Interviewer: What chemical problem does this site pose?

Designer: The target is a Vibrio protein containing HipA N-terminal subdomain 1. A nanobody must cover greasy patches spread over its strands, helices and loops while satisfying the charges and backbone groups between them. All structures and outcomes here are computed, with nothing measured in an assay.

Interviewer: The target sequence is: MSQHRFQSQNNQLHVLCGWDRPLQGFFLVIDRDGTFESTPIYSNLYEDTPHPKTFDGFAVVLARFGIDMPSGLLEALASDKALNTGNSINRWT

The starting nanobody, our first baseline, is: QVQLVESGGGLVQAGGSLRLSCAASGFTSSYLITYWYRQAPGKEREWVAAIDLNSGITRYADSVKGRFTISRDNAKNTVYLQMNSLKPEDTAVYYCNVREYSFESEVEEYWGQGTQVTVSA

Modelled complex:
């Protein structure tokens, strides 16, 4: 899967999202301290349609948590789907 | 080391039931998601059920909703797929997949060997 990692602008929330090639869908996980020692505050599995083919719904989720997406993230996610990208890791600042 | 062992496949008549098991151990993270996938001959692999092993939240593909139930037994480190009202269209190799989430490292994914399910008319 492609993996994009960044923090919220106040550095209190950790975001992990990407294109999941085996599932052929996007994913989104939000965790407070980034340790995954407890249930994340958001997971795409909390949605009735957990593996969407577009990222738009997750962009709304990020806005609800007050999280700005890094510049270029949406373009990278679209490229990941178009290329059916396998394992990759990106960290955004 | 991480180990994944699937079992419970076999031959069953339409309308019958099977219970698949995925015994999984050796993980270091507490945030794990288990998927069941299937692949029919000449078709792409598709997911059928998922469980978040921390929260217990479950999700199902539309094609199996109401017929399949994913569950867990944490004491046995085992995830089950109860398949009821089986149809010939459910014939496939069924795979267990575990995703180990960590924010500081890559998300790791592990696959079982597959178990054959055959549903005769």
């Amino acid at each position: 899967m492609s993996q994009h990692r960044f923090q919220s602008q106040n550095n209190q929330l950790h975001v992990l999202c990407g294109w999941d090639r085996p599932l052929q869908g996007f994913f989104l996980v939000i965790d407070r301290d980034g340790t995954f020692e407890s249930t994340p505050i958001y997971s795409n599995l909390y949605e009735d349609t957990p593996h969407p083919k577009t990222f738009d719904g997750f962009a709304v989720v990020l806005a609800r948590f007050g999280i700005d997406m890094p510049s270029g993230l949406l373009e990278a996610l679209a490229s990941d789907k178009a290329l059916n990208t396998g394992n990759s890791i990106n960290r955004w600042t | 080391q991480v180990q994944l062992v699937e079992s419970g496949g076999g031959l069953v008549q339409a309308g019958g039931s099977l219970r698949l098991s995925c015994a999984a151990s050796g993980f270091t993270s507490s945030y794990l998601i288990t998927y069941w996938y299937r692949q029919a001959p000449g078709k792409e692999r598709e997911w059928v059920a998922a469980i978040d092993l921390n929260s217990g939240i479950t999700r199902y593909a539309d094609s199996v909703k109401g017929r399949f139930t994913i569950s867990r037994d944490n004491a046995k480190n085992t995830v089950y797929l109860q398949m009821n009202s089986l149809k010939p269209e459910d014939t496939a190799v069924y795979y267990c997949n575990v995703r180990e989430y960590s924010f500081e490292s890559e998300v790791e994914e592990y696959w079982g060997q597959g178990t054959q399910v055959t549903v005769s008319a």

How do they meet?

Designer: Numbering runs sequentially along each chain, with no antibody scheme. The binder's CDR3 loop hydrogen-bonds to the target backbone at Q3 and R5. CDR1, CDR2 and framework residues cover the stretch from target F36 to H51, along with P22 and L23. Every replacement is in the binder.

Interviewer: The first trial makes N54Y, Y101W and S102D. How does binding change?

Designer: Predicted binding erodes sharply, and no reliable pose emerges. Originally, binder N54 touches target T39, Y101 lies against target L16 and V29, and S102 bonds through its backbone to target R5. Added bulk or charge could be responsible.

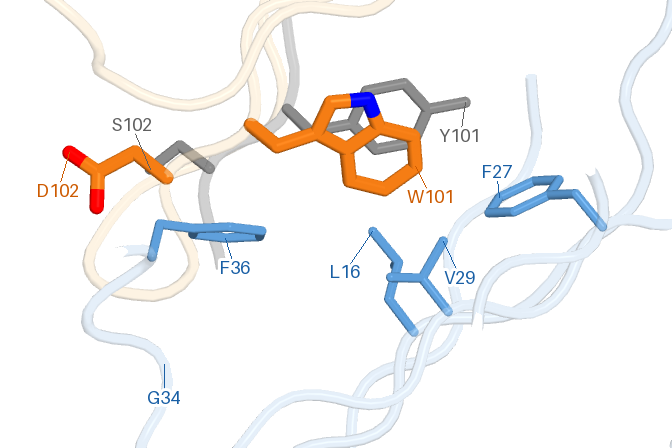
Y101W and S102D near target L16, V29 and F36, with old side chains gray, new ones orange and target residues blue. Only one of the repeated predictions is pictured each time, with dashes for its possible hydrogen bonds; some don't hold up in repeat predictions, and the text doesn't count them.

Interviewer: Are Y31A and Y35P a help or a liability?

Designer: A large predicted liability. Alanine gives up the tyrosine's contacts with target V29, F36 and P40 and its hydrogen bond to S43. Proline trades target L23 and H51 for L45. The pose shifts, plausibly because both rings help seat it.

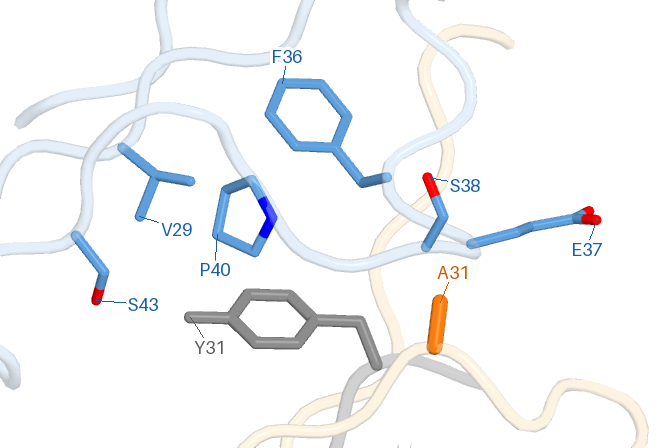
Y31A beside target V29, F36, P40 and S43.

Interviewer: What do you expect from R99S with S102N?

Designer: Likely much impaired relative to the baseline, with no dependable pose. Binder R99 forms a salt bridge with target D20 and rests against M1 and L23. Serine has neither the charge nor the reach for that, though the asparagine may also contribute.

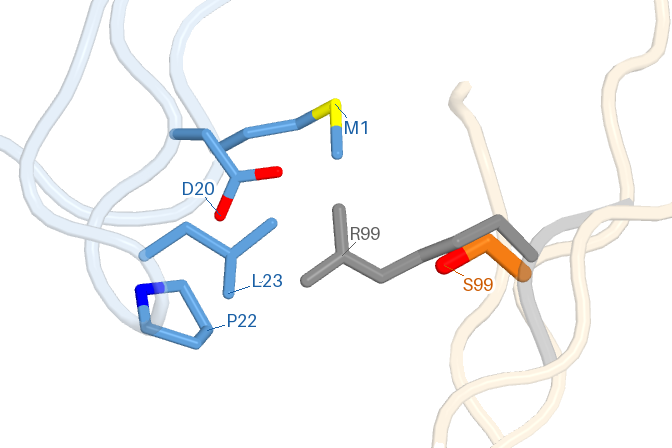
R99S beside target M1, D20 and L23.

Interviewer: Would R99V and F103Y make a stronger or weaker binder?

Designer: Far weaker, by prediction, and the placement is again uncertain. Valine cannot pair with target D20, while tyrosine adds a hydroxyl to a ring nestled among target R5, H14, V15, L16, G34 and F36. Either could be costly.

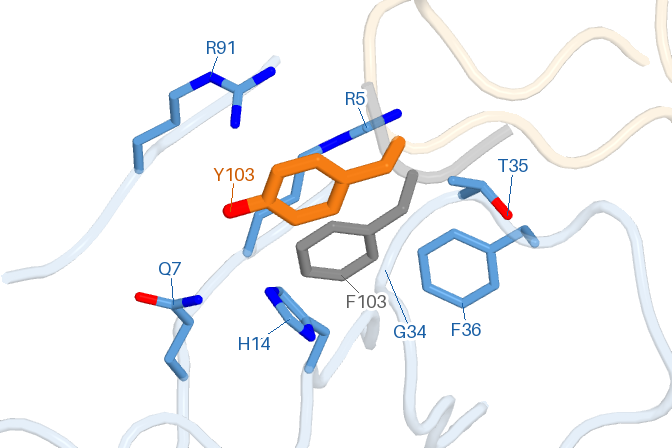
F103Y among target R5, H14, G34 and F36.

Interviewer: What is your estimate for S102H with F103W?

Designer: The pair likely improves binding and becomes the baseline. Both positions keep their backbone bonds to target R5. Tryptophan leaves target L16 but reaches F6 and Q7, and its backbone also bonds to R91. The broader ring may fill this site better, although the histidine's share is unknown.

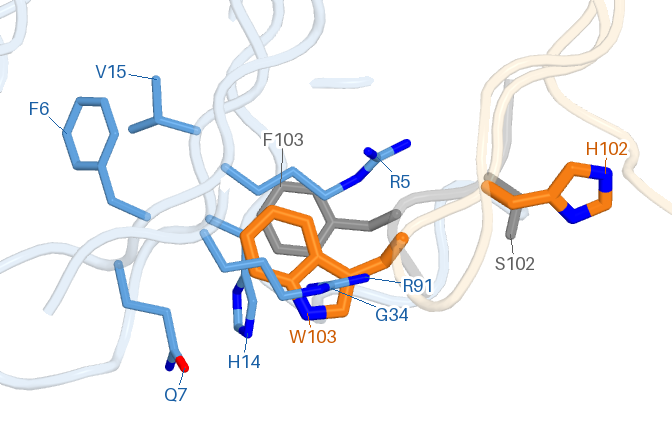
F103W and S102H near target R5, F6, Q7 and R91.

Interviewer: How do D52T, R99E and E109R affect binding?

Designer: They erode it badly in the model. Position 52 only grazes target L45 either way. Glutamate at 99 puts a negative charge beside target D20, presumably repelling it. The new binder R109 bridges to D20, but that does not rescue the design.

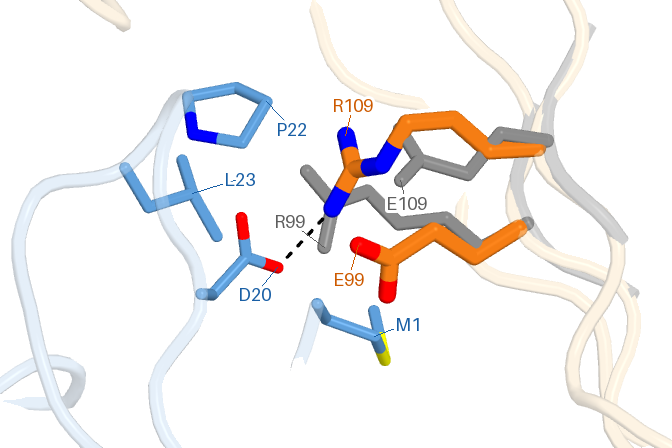
R99E and E109R near target D20 and P22.

Interviewer: Do Y35F, I57R and Y101A help or hurt?

Designer: They are predicted to hurt greatly, leaving no trustworthy pose. They remove the hydroxyl at binder 35, put a charge where isoleucine meets target Y46, and delete the ring covering target L16 and F36. I cannot separate those costs.

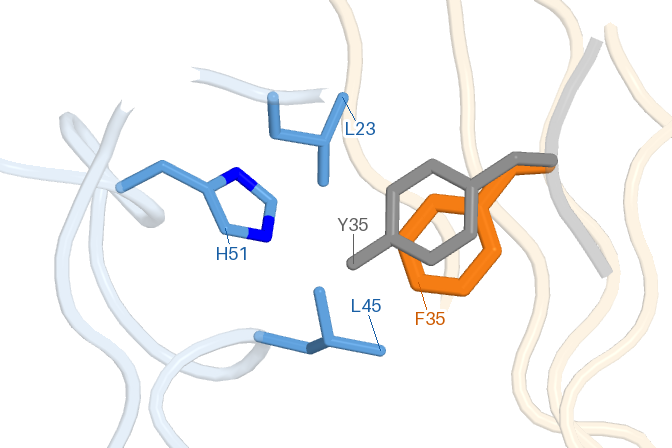
Y35F beside target L23, L45 and H51.

Interviewer: What is the outlook for S29P, Y35F and E106Q?

Designer: Likely impaired. Proline loses the serine's hydrogen bond to the backbone of target F36, while glutamine still touches target I89. Phenylalanine keeps target L23 but loses H51, suggesting that the tyrosine hydroxyl is useful.

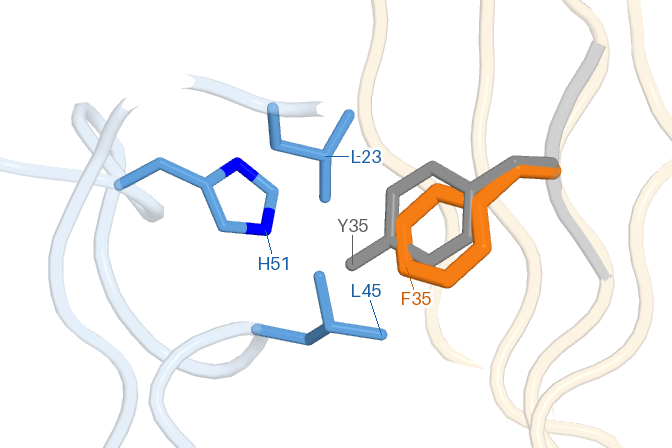
Y35F near target L23 and H51.

Interviewer: Stronger or weaker with I33P and R99Y?

Designer: Much weaker, as predicted, without a settled pose. Tyrosine cannot supply the arginine's charge to target D20. Proline replaces an isoleucine lying against target L45 and may also distort the binder's backbone.

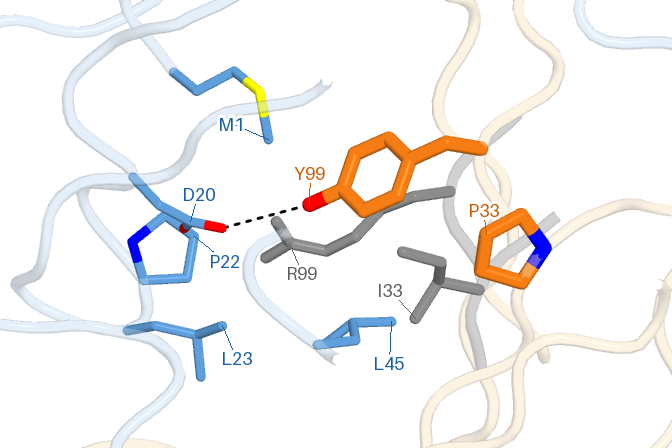
R99Y and I33P near target D20, L23 and L45.

Interviewer: How would you judge Y35I with H102I?

Designer: They likely impair binding severely. Binder I102 preserves the backbone bond to target R5, but I35 scarcely reaches target L23 and loses H51. Being hydrophobic seems insufficient at 35.

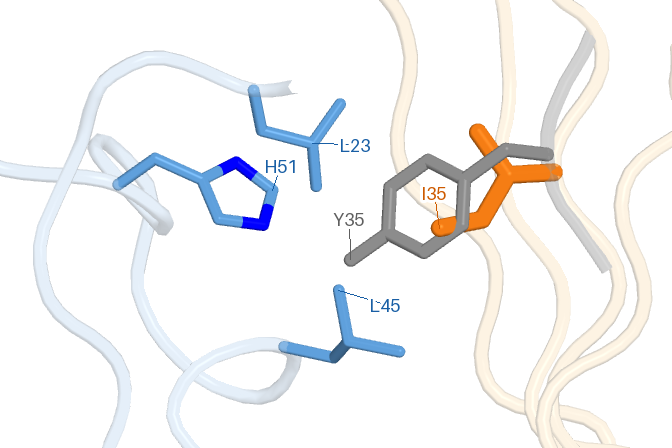
Y35I beside target L23 and H51.

Interviewer: What happens with Y101H and E104T?

Designer: Computed binding falls steeply. Threonine retains the backbone bond to target R91. Histidine keeps target F36 but loses L16, and the bond from binder Y35 to target H51 goes too. A smaller, more polar ring may suit this greasy patch poorly.

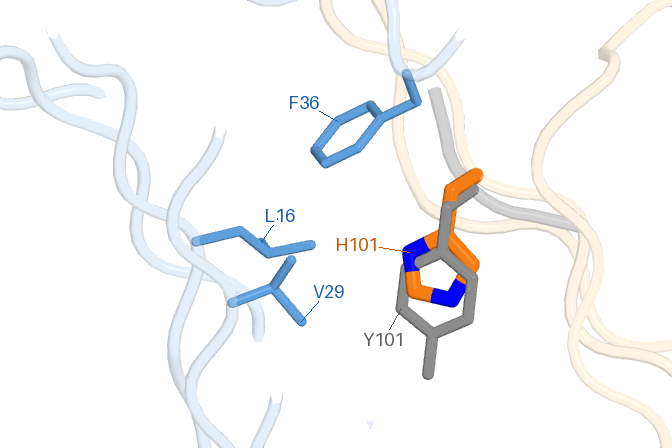
Y101H near target L16, V29 and F36.

Interviewer: Are N54T and W103S an asset or a liability?

Designer: A liability in the prediction. Threonine touches target T39 just as asparagine does. Serine touches only target T35, surrendering the tryptophan's broad contacts and backbone bonds, which is the likelier cause.

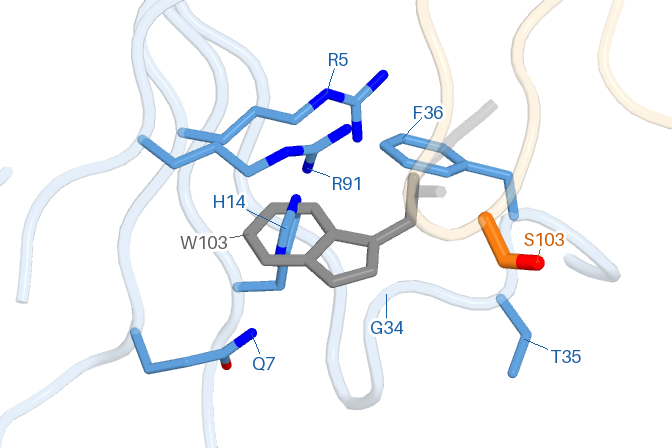
W103S near target R5, H14, T35 and F36.

Interviewer: Where do Y35E and R99K leave us?

Designer: Likely far below the baseline. Lysine keeps the salt bridge to target D20 but loses L23. Glutamate at 35 abandons target L23 and H51 and brings a like charge close to D20, so this trial cannot show whether lysine alone would serve.

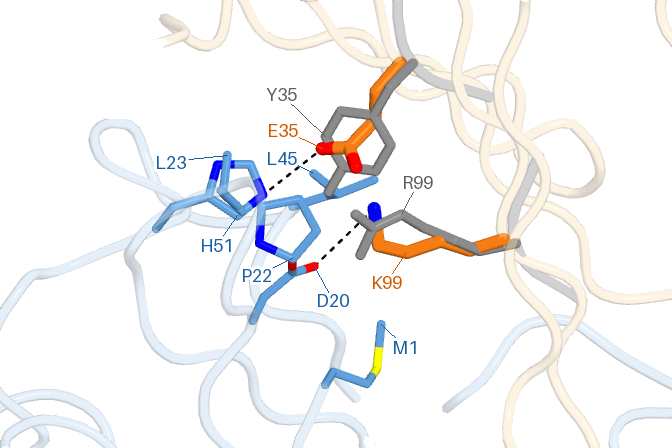
R99K and Y35E near target D20, L23 and H51.

Interviewer: Is the binder stronger or weaker with E106F and V107T?

Designer: Weaker, the model says. Phenylalanine extends from target I89 to N87 and S88. Threonine keeps target M1 and the backbone bond to Q3, trading its nonpolar contact with Q3 for another hydrogen bond. These contacts do not explain the decline.

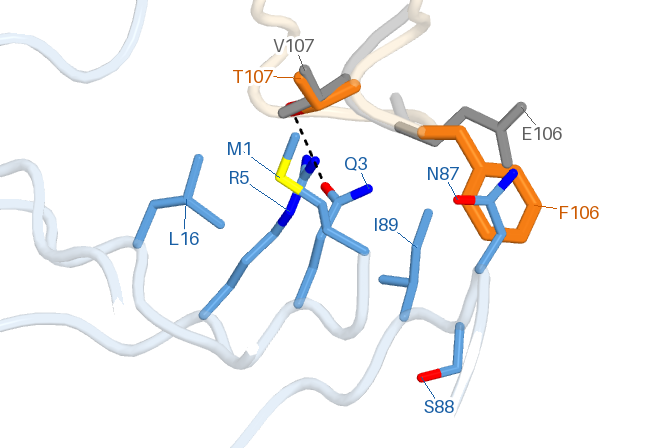
V107T and E106F near target M1, Q3, N87 and I89.

Interviewer: Your estimate for Y31R, I57W and W103Y?

Designer: They likely impair binding. Binder R31 gains a salt bridge to target D31 but loses V29 and S43, while W57 adds target L45. Binder Y103 bonds to target D33 and G34 but lets go of R5 and R91. The new polar contacts apparently fail to repay the losses.

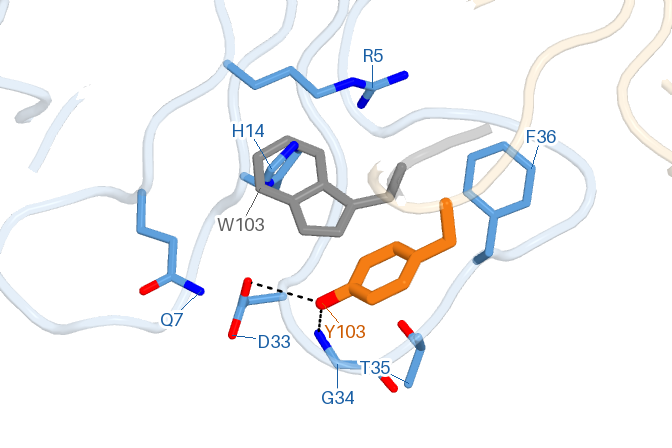
W103Y near target R5, D33, G34 and F36.

Interviewer: What do W103R and E106L do?

Designer: They erode predicted binding. Leucine adds target R5 to the existing I89 contact, but arginine touches only target T35. Binder residues 102, 103 and 105 lose their backbone bonds to R5, suggesting that the ring helps hold the loop in place.

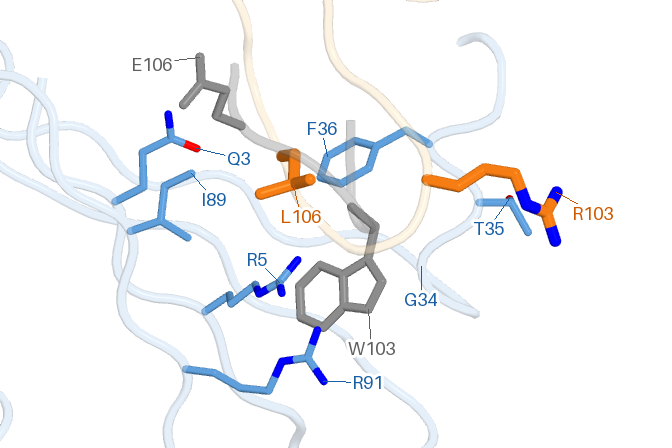
W103R and E106L near target R5, T35 and I89.

Interviewer: Do N54M and Y101F help or hurt?

Designer: They help in the prediction, and both carry forward into the baseline. Methionine spreads from target T39 to E37 and S38, though binder S30 loses its hold on E37. Phenylalanine keeps target L16 and F36, so the hydroxyl looks dispensable here. Either replacement could account for the gain.

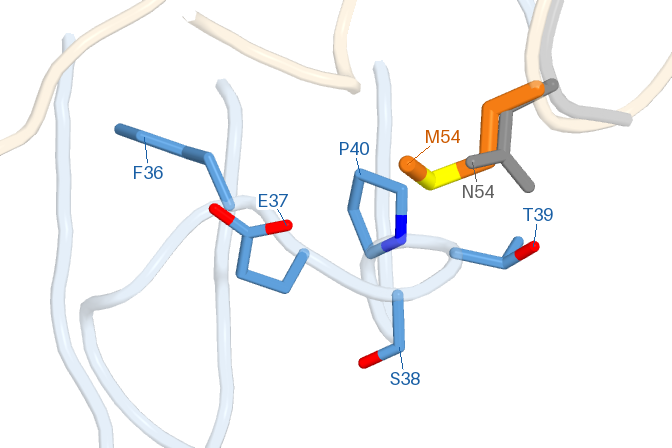
N54M beside target E37, S38 and T39.

Interviewer: What is expected of S29G with H102S?

Designer: Likely impaired relative to the baseline. Glycine loses a faint contact with target F36, and serine keeps the backbone bond to target R5. Binder Y31 slips off target V29, and W103 off target V15. Glycine may loosen CDR1, but that is conjecture.

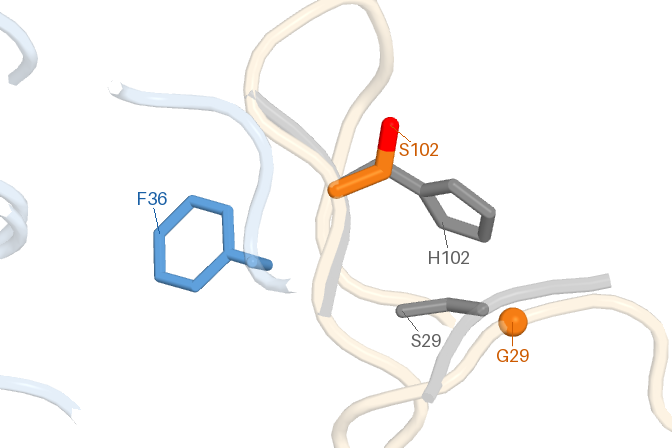
H102S and S29G, with target F36.

Interviewer: Would S30R, L32A and H102S be stronger or weaker?

Designer: Stronger, by prediction, and all are kept. Binder R30 only brushes target T35, F36 and E37, position 32 has no lasting contact before or after, and S102 retains its bond to target R5. Elsewhere, binder Y31 gains a backbone bond with target F36, and F101 adds target F27 and V29, perhaps because the loops settle differently. H102S appears in both a loss and a gain, so its own effect is unclear.

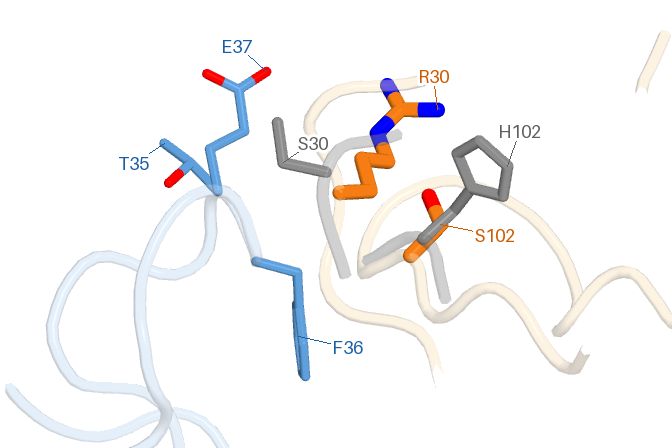
H102S and S30R near target T35, F36 and E37.

Interviewer: Which design is best overall?

Designer: That one, with a confidently modelled interface and far better predicted binding than the start. It carries S30R, L32A, N54M, Y101F and F103W, with serine restored at 102: QVQLVESGGGLVQAGGSLRLSCAASGFTSRYAITYWYRQAPGKEREWVAAIDLMSGITRYADSVKGRFTISRDNAKNTVYLQMNSLKPEDTAVYYCNVREFSWESEVEEYWGQGTQVTVSA

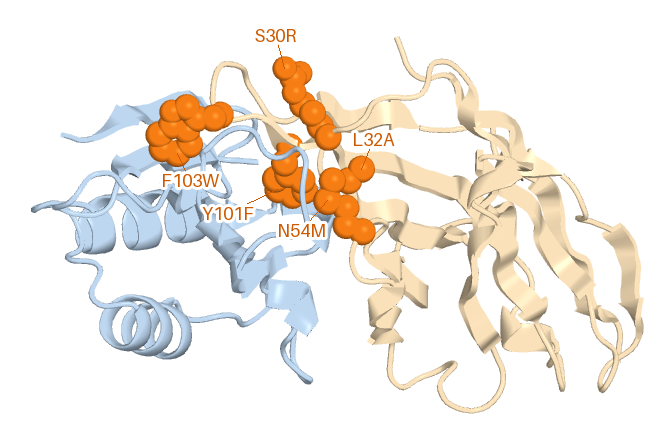
The final complex, with the target pale blue, the binder pale orange and side chains that differ from the start as orange spheres.

Interviewer: What does this target want from a binder?

Designer: Every trial combines replacements, so the lessons for single positions are inferences. The predictions favor tyrosines at binder 31 and 35, each pairing a ring with a hydrogen bond: the first at target F36 and S43, the second at L23 and H51. They favor arginine at 99 against target D20, phenylalanine at 101 over target L16, F27, V29 and F36, and tryptophan at 103, with the CDR3 backbone bonded to target Q3, R5 and R91. Methionine suits 54, along target E37 to T39.

They disfavor negative charge near target D20, small or charged substitutes for the key rings, and new contacts bought at the expense of that CDR3 backbone pairing.